# Antibody edits against a HEPN domain-containing protein

The target is a HEPN domain-containing protein.

Target sequence: MKDEVKNWIDSARYDFETAENLFASGRYIYTVFMCHLSLEKMIKAKIEEITGKAPPRSHDLEYLLSIAGLSPDKEAEIFISEISNLSIVTRYPGDFHRMLKDFSKVRTEFILNKTKEIIEWIKKCLTP

Starting antibody Fv, with VH and VL each numbered sequentially: VH: QVQLKQSGAELVRPGASVKLSCKASGYTSKYLVINWLKKRPGQGLEWIARIVVYDGVAYYNENFKDKATLTAEKSSSNVYMQLSSLTSEDSAVYFCARPGQHPPSENNRYLFVWGTGTTVTVSS VL: DIVMTQSQKFMSTSGGDRVSITCKTSQNLGSNVAWFQQKPGQSPKLLIYSASNRHTGVSDRFTGSGSGTEFIFTISYAQSEDLADYFCHQNVGLPYTFGAGTKLELK

The two are predicted to dock like this:
């Protein structure tokens, strides 16, 4: 495994562990933000592996998956599409209030668990 | 259900260029990626390049970077490969291929949707 | 580039026998190797992915094994419809690469 790929993986793990800690502290908006960031970095690890080049600066998980040569199953595709759009709405006060209401403990736990599943799936697609 | 339709056979002269097409049909994702491969009789498959249809960004095998140029029409899901400065070494069957859509999670990166191939014959 | 080496260009079968094809790789790929079948005039078909998993609809006569730098593809009861070219493939790094292939022929 190349050092650049390992760096992406280690950074993604750190971010997902941060998401877990934020969930335990009831900080659900930032739990979701860290889930998205950890997925982005895991997909970028695969892009670096397959292309040998620095990944694009995109935050679009579906675009990044296509470059990585990864095709999620239908359930994962729906989840990835949903979470890919979340970062845009957190920057404005009106959107913050809606996001605070939208991210219950139950919903956030679902997002956390699905994120973990997808991370493990991407890990299986990487070489040792 | 997902199909890749390739253009018909080409008979061309040395030094000419040819443009091959591959059209994706059926359900496809927003970020379609098409690969091109070369097969000569008695030889193994060679991967030429791939292109992301959405933004037209292509990744080339170094051995083909001066031979092949990929372009895409994202509105129609058409991908094209132009082969230039043709020689007898370019006589081959050319395939387009992609991963399946919504495959079982364990085979989600392997090329199992293939076009039927386009035969290019370069003759004097 | 990742080199995929199939040392045997041809193999012969009398029918009903066991045929094994070896693929050696220039680097450790873990289990990230696939096997394809190609018959004359046809597109390649995926048989085995991730070293040992059969693709949907593939007969259980086809098996794969190995990891790291050596992979083995086996046909347990070779039949006339199995006469084809067989080649290994990696998709770990661009350029994607293939073994040169092994042609299974009838004795």
């Amino acid at each position: 495994m190349k050092d650049e790929v390992k760096n992406w993986i280690d950074s993604a793990r750190y971010d997902f562990e941060t998401a877990e800690n934020l969930f335990a502290s009831g900080r659900y908006i930032y739990t979701v933000f860290m889930c998205h960031l950890s997925l982005e970095k895991m997909i970028k690890a695969k892009i670096e592996e397959i292309t040998g080049k620095a990944p694009p600066r995109s935050h679009d998980l579906e675009y990044l998956l296509s470059i990585a040569g990864l095709s999620p199953d239908k359930e994962a595709e729906i989840f990835i599409s949903e979470i890919s759009n979340l970062s845009i709405v957190t920057r404005y006060p009106g959107d913050f209030h809606r996001m605070l209401k939208d991210f219950s403990k139950v919903r956030t736990e679902f997002i956390l668990n699905k994120t973990k599943e997808i991370i493990e799936w991407i890990k299986k697609c990487l070489t040792p | 259900q997902v199909q890749l339709k390739q253009s018909g056979a080409e008979l061309v002269r040395p030094g000419a260029s040819v443009k091959l097409s591959c059209k994706a049909s059926g359900y496809t994702s927003k970020y379609l990626v098409i690969n091109w491969l070369k097969k000569r009789p008695g030889q193994g498959l060679e991967w030429i390049a791939r292109i992301v249809v959405y933004d037209g960004v292509a990744y080339y095998n170094e051995n083909f970077k001066d031979k092949a140029t990929l372009t895409a029409e994202k509105s129609s899901s058409n991908v094209y490969m132009q082969l230039s400065s043709l020689t007898s070494e370019d006589s081959a069957v050319y395939f387009c291929a992609r991963p399946g859509q919504h495959p079982p999670s364990e085979n989600n990166r392997y090329l199992f949707v293939w076009g039927t191939g386009t035969t290019v014959t370069v003759s004097s | 580039d990742i080199v995929m080496t199939q040392s045997q260009k041809f193999m012969s079968t009398s029918g009903g026998d066991r045929v094994s094809i070896t693929c050696k790789t220039s680097q450790n790929l873990g289990s990230n190797v696939a096997w394809f079948q190609q018959k004359p005039g046809q597109s390649p078909k995926l048989l085995i992915y991730s070293a040992s998993n059969r693709h949907t609809g593939v007969s259980d006569r086809f098996t794969g094994s190995g990891s790291g730098t050596e992979f083995i593809f086996t046909i347990s009861y070779a039949q006339s419809e199995d006469l084809a070219d067989y080649f290994c493939h990696q998709n770990v790094g661009l350029p994607y690469t293939f073994g040169a292939g092994t042609k299974l022929e009838l004795k």

All structures and binding outcomes here are computational predictions, and none has been measured.

## CDR-H1, CDR-H2 and the light-chain loops

Is the combination of VH serine 29 to isoleucine, VH aspartate 55 to asparagine and VL glycine 93 to histidine predicted to gain affinity?

Result: No, it reduces predicted affinity, so the starting design remains the baseline. In CDR-H2, VH Asp55 packs against and hydrogen-bonds to the target's Tyr63, whereas neutral asparagine bonds to target Ser66 instead. VL His93 adds a bond to the backbone of target Glu49, and VH Ile29 only grazes the surface. Losing the tyrosine contact may outweigh the gain.

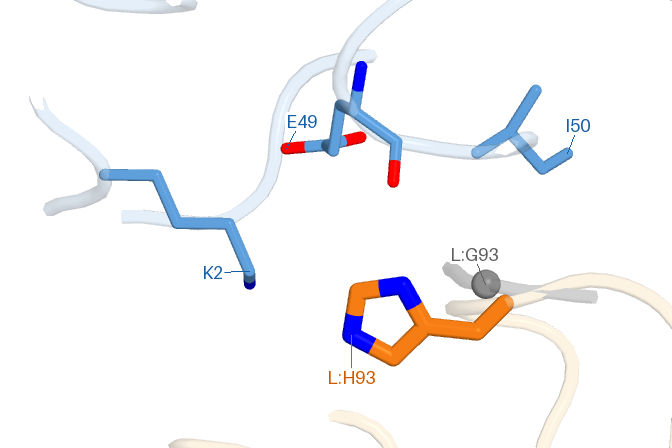
VL glycine 93 to histidine beside target Glu49 and Ile50, with the old side chain gray, the new one orange and target residues blue. Here and below, any dashes link polar atoms that lie close in one sampled model; the discussion ignores those that don't recur across predictions.

## CDR-H3 and the target's C-terminal end

After VH serine 29 to phenylalanine, VH histidine 102 to glutamine and VH proline 104 to leucine, does the modelled antibody attach better?

Result: No, it is predicted to attach about as before, and the baseline stays. VH Phe29 in CDR-H1 rests against target Glu62 and Glu77. Unlike the proline, VH Leu104 in CDR-H3 settles against target Pro72, Asp73, Ala76 and Trp121. However, VH Gln102 gives up histidine's contacts with target Lys74 and Glu77, which may cancel these gains.

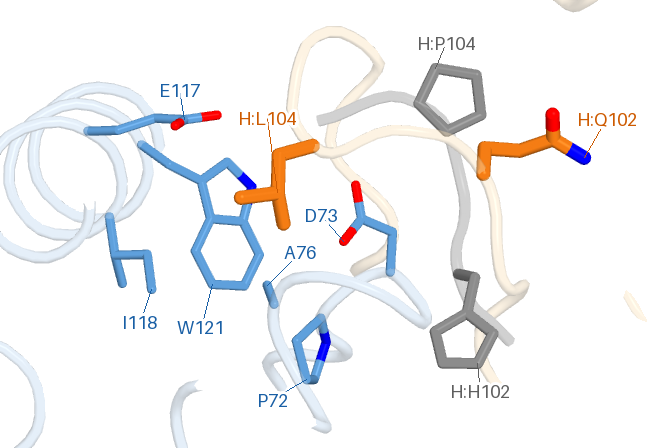
VH histidine 102 to glutamine and proline 104 to leucine near target Asp73, Ala76 and Trp121, with the old binder overlaid on the new pose.

Should I expect VH serine 29 to phenylalanine, VH proline 104 to leucine and VL asparagine 32 to leucine to leave binding intact, or change it?

Result: Expect a change for the better. All three edits enter the baseline. VH Phe29 again meets target Glu62 and Glu77. VH Leu104 packs against target Ala76, Glu117 and Trp121, and its backbone bonds to target Asp73, as the backbone of VH His102 now does. In CDR-L1, VL Leu32 extends asparagine's contact with target Thr127 to Cys125 and Leu126. Burying more nonpolar surface plausibly helps, though no edit is isolated.

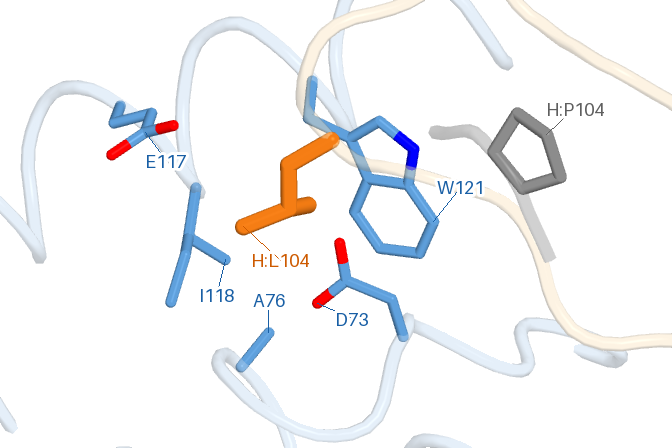
VH proline 104 to leucine near target Asp73, Ala76, Glu117 and Trp121, with the old binder overlaid on the new pose.

What happens to predicted affinity when VH asparagine 107 to tryptophan and VL leucine 32 to aspartate are introduced?

Result: Predicted affinity falls sharply, and both edits are dropped. VL Asp32 hydrogen-bonds to target Thr127 but abandons Cys125 and Leu126, nonpolar neighbours that probably suit a charge poorly. VH Trp107 finds no lasting partner, where asparagine brushed target Lys124. Elsewhere, VH Asp55 lets go of target Tyr63.

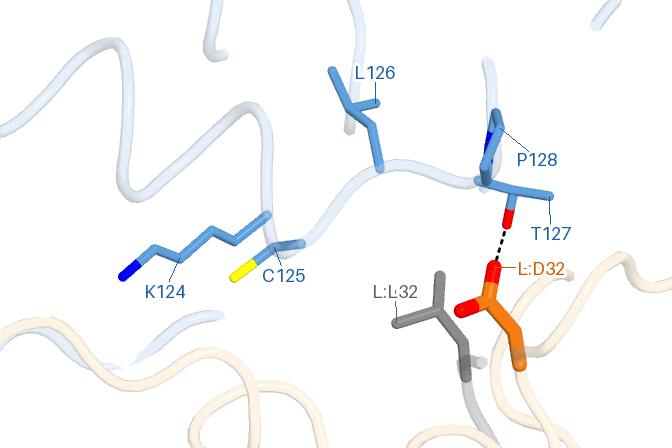
VL leucine 32 to aspartate beside target Cys125, Leu126 and Thr127.

Do VH leucine 104 to phenylalanine and VL glycine 30 to alanine bring a predicted gain of affinity?

Result: No, predicted affinity is essentially unchanged, as is the baseline. VH Phe104 keeps target Ala76 and Trp121 and reaches Ile80 and Ile118, but lacks leucine's backbone bond to target Asp73. VL Ala30 adds a methyl against target Pro128. The hydrophobic patch seems to accept a ring without rewarding it.

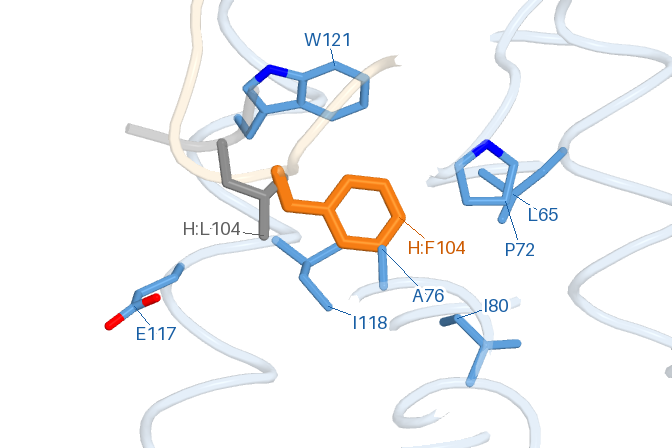
VH leucine 104 to phenylalanine among target Ala76, Ile80, Ile118 and Trp121.

## Contacts from CDR-L3 and the heavy-chain loops

With VH histidine 102 to leucine and VL tyrosine 96 to valine, is the antibody predicted to attach better?

Result: No, it is predicted to attach far less well, so the baseline stands. VH His102 makes backbone bonds with target Ser71 and Asp73, and both bonds to and packs against target Trp121. Leucine only skims Asp73. In CDR-L3, valine appears too short to replace VL Tyr96 against target Ile50. Either loss could matter.

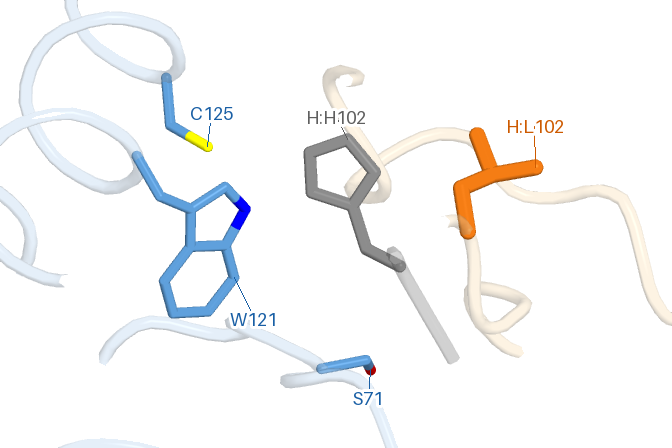
VH histidine 102 to leucine near target Ser71, Trp121 and Cys125.

Should I expect binding to change with VH threonine 28 to arginine, VH proline 99 to lysine and VL valine 92 to tyrosine?

Result: Expect a large change for the worse, and the edits are discarded. No reliable bound arrangement emerges, so new contacts cannot explain the result. In the baseline, VL Val92 fits against target Glu49 and Thr127, VH Pro99 grazes target Gly69 and Ser71, and VH Thr28 has no stable partner. Tyrosine might crowd its site, or removing proline might loosen CDR-H3.

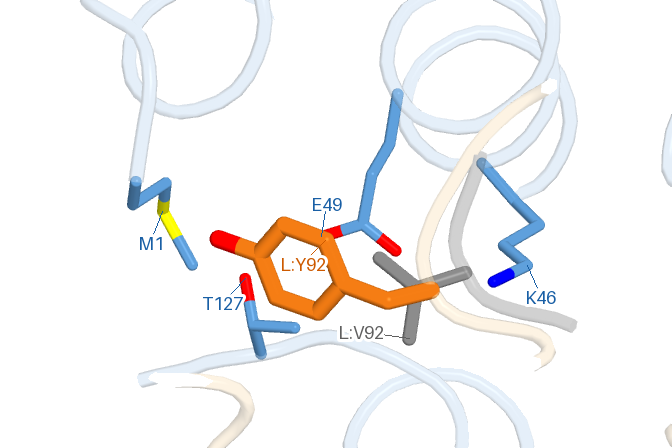
VL valine 92 to tyrosine, overlaid on the earlier pose near target Lys46, Glu49 and Thr127.

How does predicted affinity respond to VH tyrosine 31 to histidine, VH valine 33 to threonine and VL glycine 93 to tryptophan?

Result: It falls steeply in the prediction, and the baseline is kept. Again the complex cannot be placed with confidence. Baseline VH Tyr31 bonds to target Asp60 and lies against Glu62 and Tyr63, while VH Val33 meets target Ser66. A shorter ring and a more polar neighbour may fit poorly, or tryptophan may crowd CDR-L3, where VL Gly93 sits near target Glu49 and Ile50.

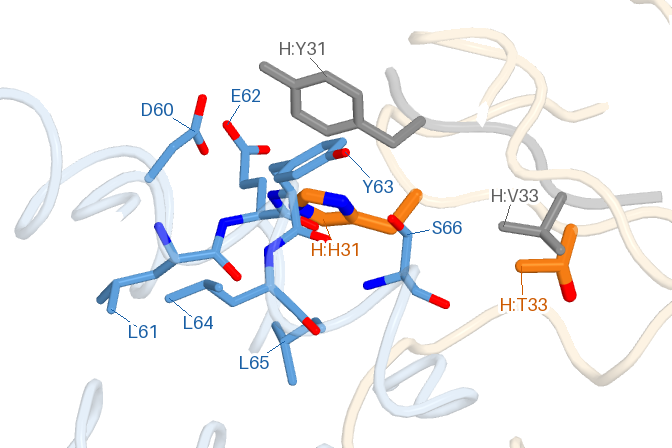
VH tyrosine 31 to histidine and valine 33 to threonine, overlaid on the earlier pose near target Asp60, Glu62, Tyr63 and Ser66.

Is VH aspartate 55 to threonine, paired with VL glycine 30 to alanine, predicted to raise affinity?

Result: No, it greatly reduces predicted affinity and is not kept. VH Thr55 still touches target Tyr63 but loses the hydrogen bond. VL Ala30 meets target Pro128, as it did in an earlier design that held steady. That points toward the threonine and, like the asparagine variant, suggests the tyrosine hydroxyl prefers a carboxylate partner.

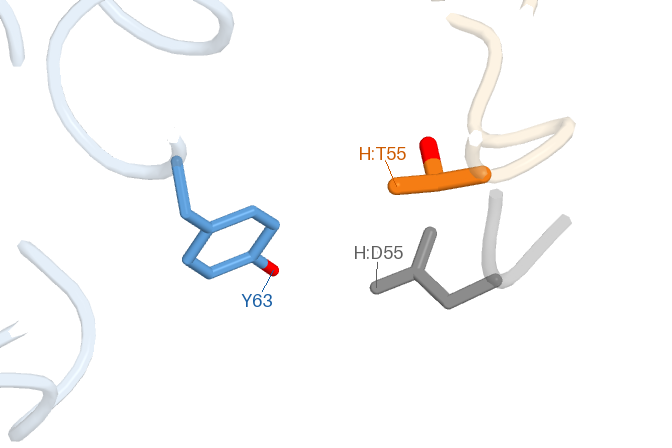
VH aspartate 55 to threonine beside target Tyr63.

After VL leucine 32 to proline and VL glycine 93 to isoleucine, does the modelled antibody attach better?

Result: No, it is predicted to attach less well, and the baseline stays. VL Pro32 loses leucine's hold on target Cys125, Leu126 and Thr127, suggesting that reach matters as well as nonpolar character. VL Ile93 remains as peripheral as glycine, while neighbouring VL Val92 slips off target Glu49.

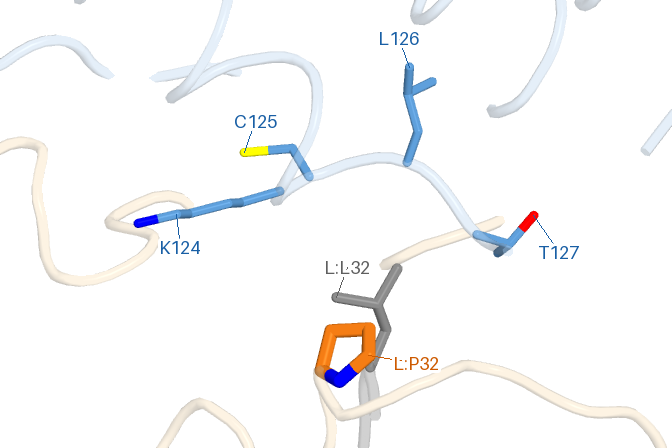
VL leucine 32 to proline near target Cys125, Leu126 and Thr127.

Should I expect VH phenylalanine 29 to asparagine, VH asparagine 108 to tryptophan and VL leucine 32 to aspartate to leave binding intact?

Result: No, expect much weaker binding. None is carried forward. VH Asn29 trades ring packing for a hydrogen bond to target Glu77, and VH Trp108 loses asparagine's contact with target Cys125. VL Asp32 again holds only target Thr127. Its presence in both of these steep declines casts suspicion on it, although each design also adds a tryptophan to CDR-H3.

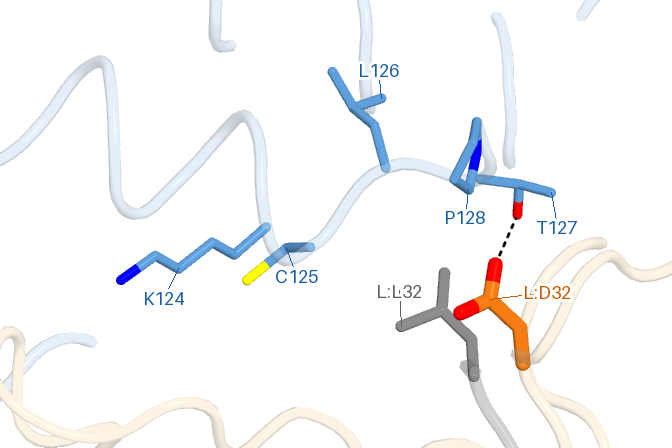
VL leucine 32 to aspartate facing target Cys125, Leu126 and Thr127.

What happens to predicted affinity with VH tyrosine 31 to lysine, VH leucine 104 to glycine and VL tyrosine 96 to phenylalanine?

Result: Predicted affinity drops a long way, so the baseline stands. VH Lys31 forms a salt bridge with target Glu62 but surrenders tyrosine's contacts with Asp60 and Tyr63. VH Gly104 vacates the patch around target Trp121, while VL Phe96 preserves packing against target Ile50. The new charge pair apparently cannot offset what is removed.

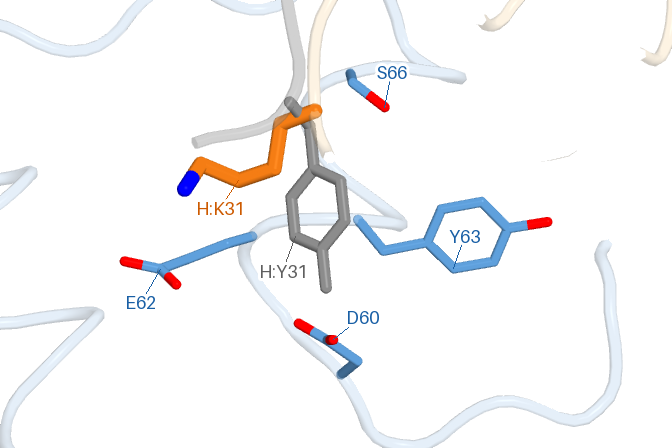
VH tyrosine 31 to lysine among target Asp60, Glu62 and Tyr63.

Are VH glutamine 101 to alanine and VH leucine 104 to lysine predicted to gain affinity together?

Result: No, they reduce predicted affinity and are dropped. VH Ala101 loses glutamine's packing against target Pro72 and Asp73. VH Lys104 leaves the largely nonpolar patch and forms no salt bridge with the nearby acids. The backbone bond from VH His102 to target Asp73 also goes, suggesting a looser fit along CDR-H3.

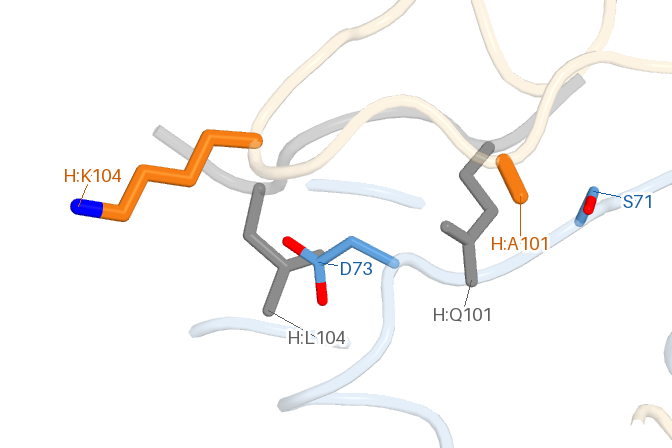
VH glutamine 101 to alanine and leucine 104 to lysine near target Ser71 and Asp73, with the old binder overlaid on the new pose.

## The surface around target Ile50 and Ile67

Is the antibody predicted to attach better after VH arginine 50 to aspartate, VH tyrosine 59 to valine and VL leucine 94 to methionine?

Result: No, it is predicted to attach much less well, and the baseline is kept. In CDR-H2, VH Arg50 bonds to the backbone of target Ile67, and VH Tyr59 covers target Thr51 and Ile67. Both shorter replacements lose contact, and aspartate cannot donate arginine's bond. VL Met94 keeps the backbone bond with target Ile50 but packs against Thr51 instead, and VL Tyr96 also leaves Ile50.

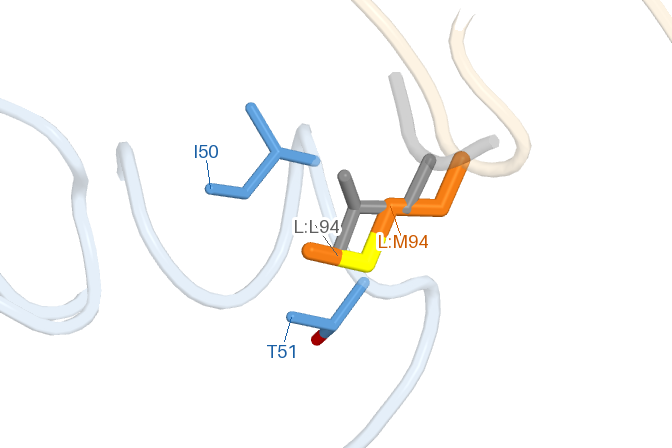
VL leucine 94 to methionine beside target Ile50 and Thr51.

## The target's stretch from Ser71 to Glu77

Should I expect VH phenylalanine 29 to lysine, VH glycine 100 to tyrosine and VH leucine 104 to glycine to leave binding intact, or change it?

Result: Expect it to stay about intact. The baseline does not change. VH Lys29 swaps contact with target Glu62 for a salt bridge to Glu77, VH Tyr100 only brushes target Ser71, and VH Gly104 loses leucine's contacts. The salt bridge may compensate. VH Leu104 is therefore dispensable here, which shifts suspicion for the earlier VH Gly104 design's decline toward its other edits, especially VH Lys31.

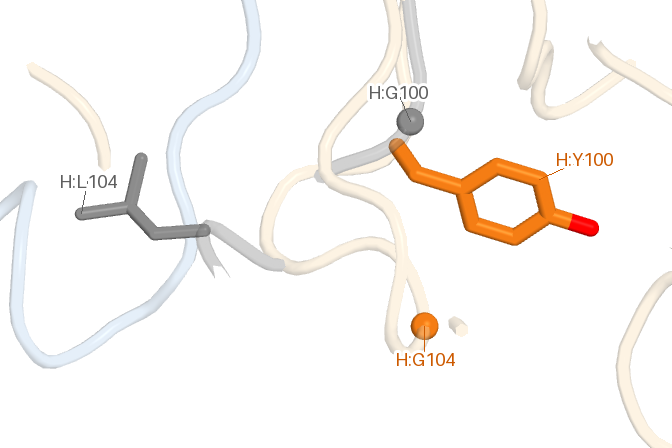
VH glycine 100 to tyrosine and leucine 104 to glycine, with the old binder overlaid on the new pose and no target residue close enough to draw.

What happens to predicted affinity when VH histidine 102 to glutamine and VL glycine 93 to lysine are introduced?

Result: Predicted affinity rises, and both edits join the baseline. VH Gln102 keeps the backbone bonds with target Ser71 and Asp73 and the packing against Trp121, though it loses histidine's bond to that tryptophan. VH Asn107 now rests on target Lys124. VL Lys93 only grazes target Glu49 and Ile50. Long-range attraction to the glutamate is possible, but the contacts do not clearly explain the gain.

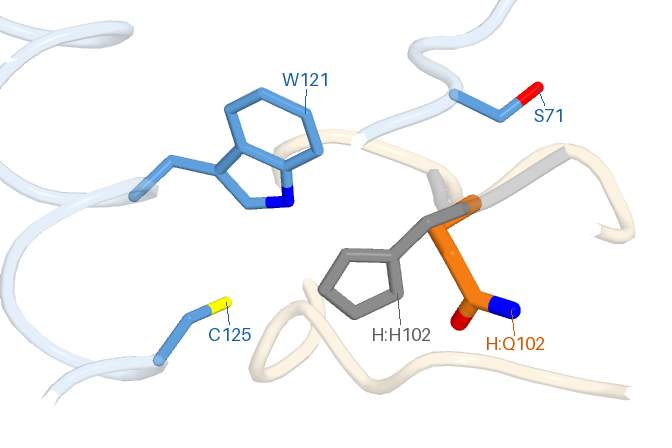
VH histidine 102 to glutamine near target Ser71, Trp121 and Cys125.

Is the combination of VH tyrosine 27 to lysine, VH asparagine 107 to glutamate and VL tyrosine 96 to methionine predicted to gain affinity?

Result: No, it sharply reduces predicted affinity, so the baseline stays. Where tyrosine brushed target Glu77, VH Lys27 lies against target Lys74, probably repelling it. VH Glu107 loses contact with target Lys124 despite their opposite charges. VL Met96, like valine before it, fails to hold target Ile50.

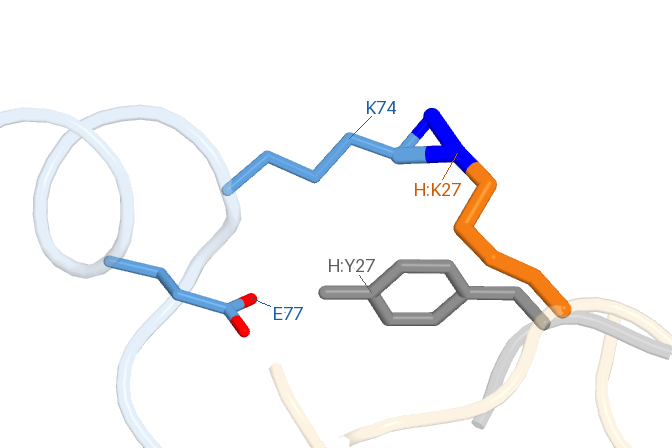
VH tyrosine 27 to lysine near target Lys74 and Glu77.

## What the target wants from a binder

The best design overall carries VH Phe29, Gln102 and Leu104 with VL Leu32 and Lys93. It has a confidently modelled interface and is predicted to bind better than the start.

Final sequence: VH: QVQLKQSGAELVRPGASVKLSCKASGYTFKYLVINWLKKRPGQGLEWIARIVVYDGVAYYNENFKDKATLTAEKSSSNVYMQLSSLTSEDSAVYFCARPGQQPLSENNRYLFVWGTGTTVTVSS VL: DIVMTQSQKFMSTSGGDRVSITCKTSQNLGSLVAWFQQKPGQSPKLLIYSASNRHTGVSDRFTGSGSGTEFIFTISYAQSEDLADYFCHQNVKLPYTFGAGTKLELK

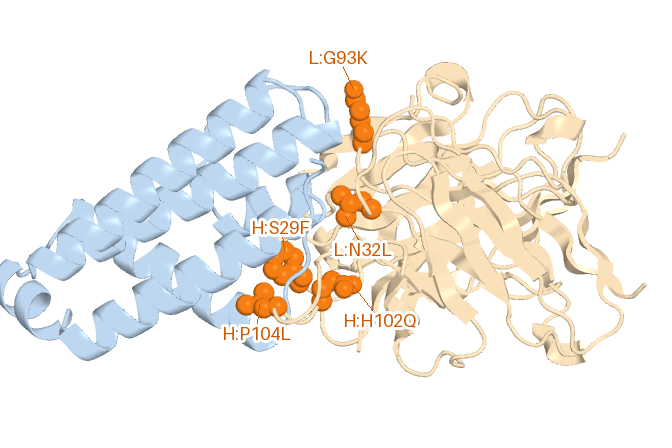
The whole final complex, with the target pale blue, the binder pale orange and side chains that differ from the start as orange spheres.

Since every design combines edits, preferences at single positions are inferences. Around target Asp60 to Ile67, the predictions favor keeping VH Tyr31 and Val33 for packing, VH Asp55 as the acceptor for target Tyr63, and the long VH Arg50 and Tyr59 beside target Ile67. At target Glu49 and Ile50, they favor compact VL Val92, nonpolar VL Leu94 and an aromatic ring at VL position 96. The target's C-terminal tail appears to suit a nonpolar side chain with reach, such as VL Leu32.

In CDR-H3, the predictions favor VH Gln101 against target Asp73 and a polar glutamine or histidine at VH position 102, with its backbone bonded to target Ser71 and Asp73. Leucine or phenylalanine at VH position 104 suits the patch around target Trp121, though one design holds steady without either. Near target Glu77, VH position 29 appears to accept a ring or a lysine.

The predictions weigh against aspartate or proline at VL position 32, a positive charge beside target Lys74, and tryptophan at VH positions 107 and 108. Above all, they favor preserving the established packing and hydrogen bonds, since a new salt bridge or hydrogen bond often fails to repay their loss.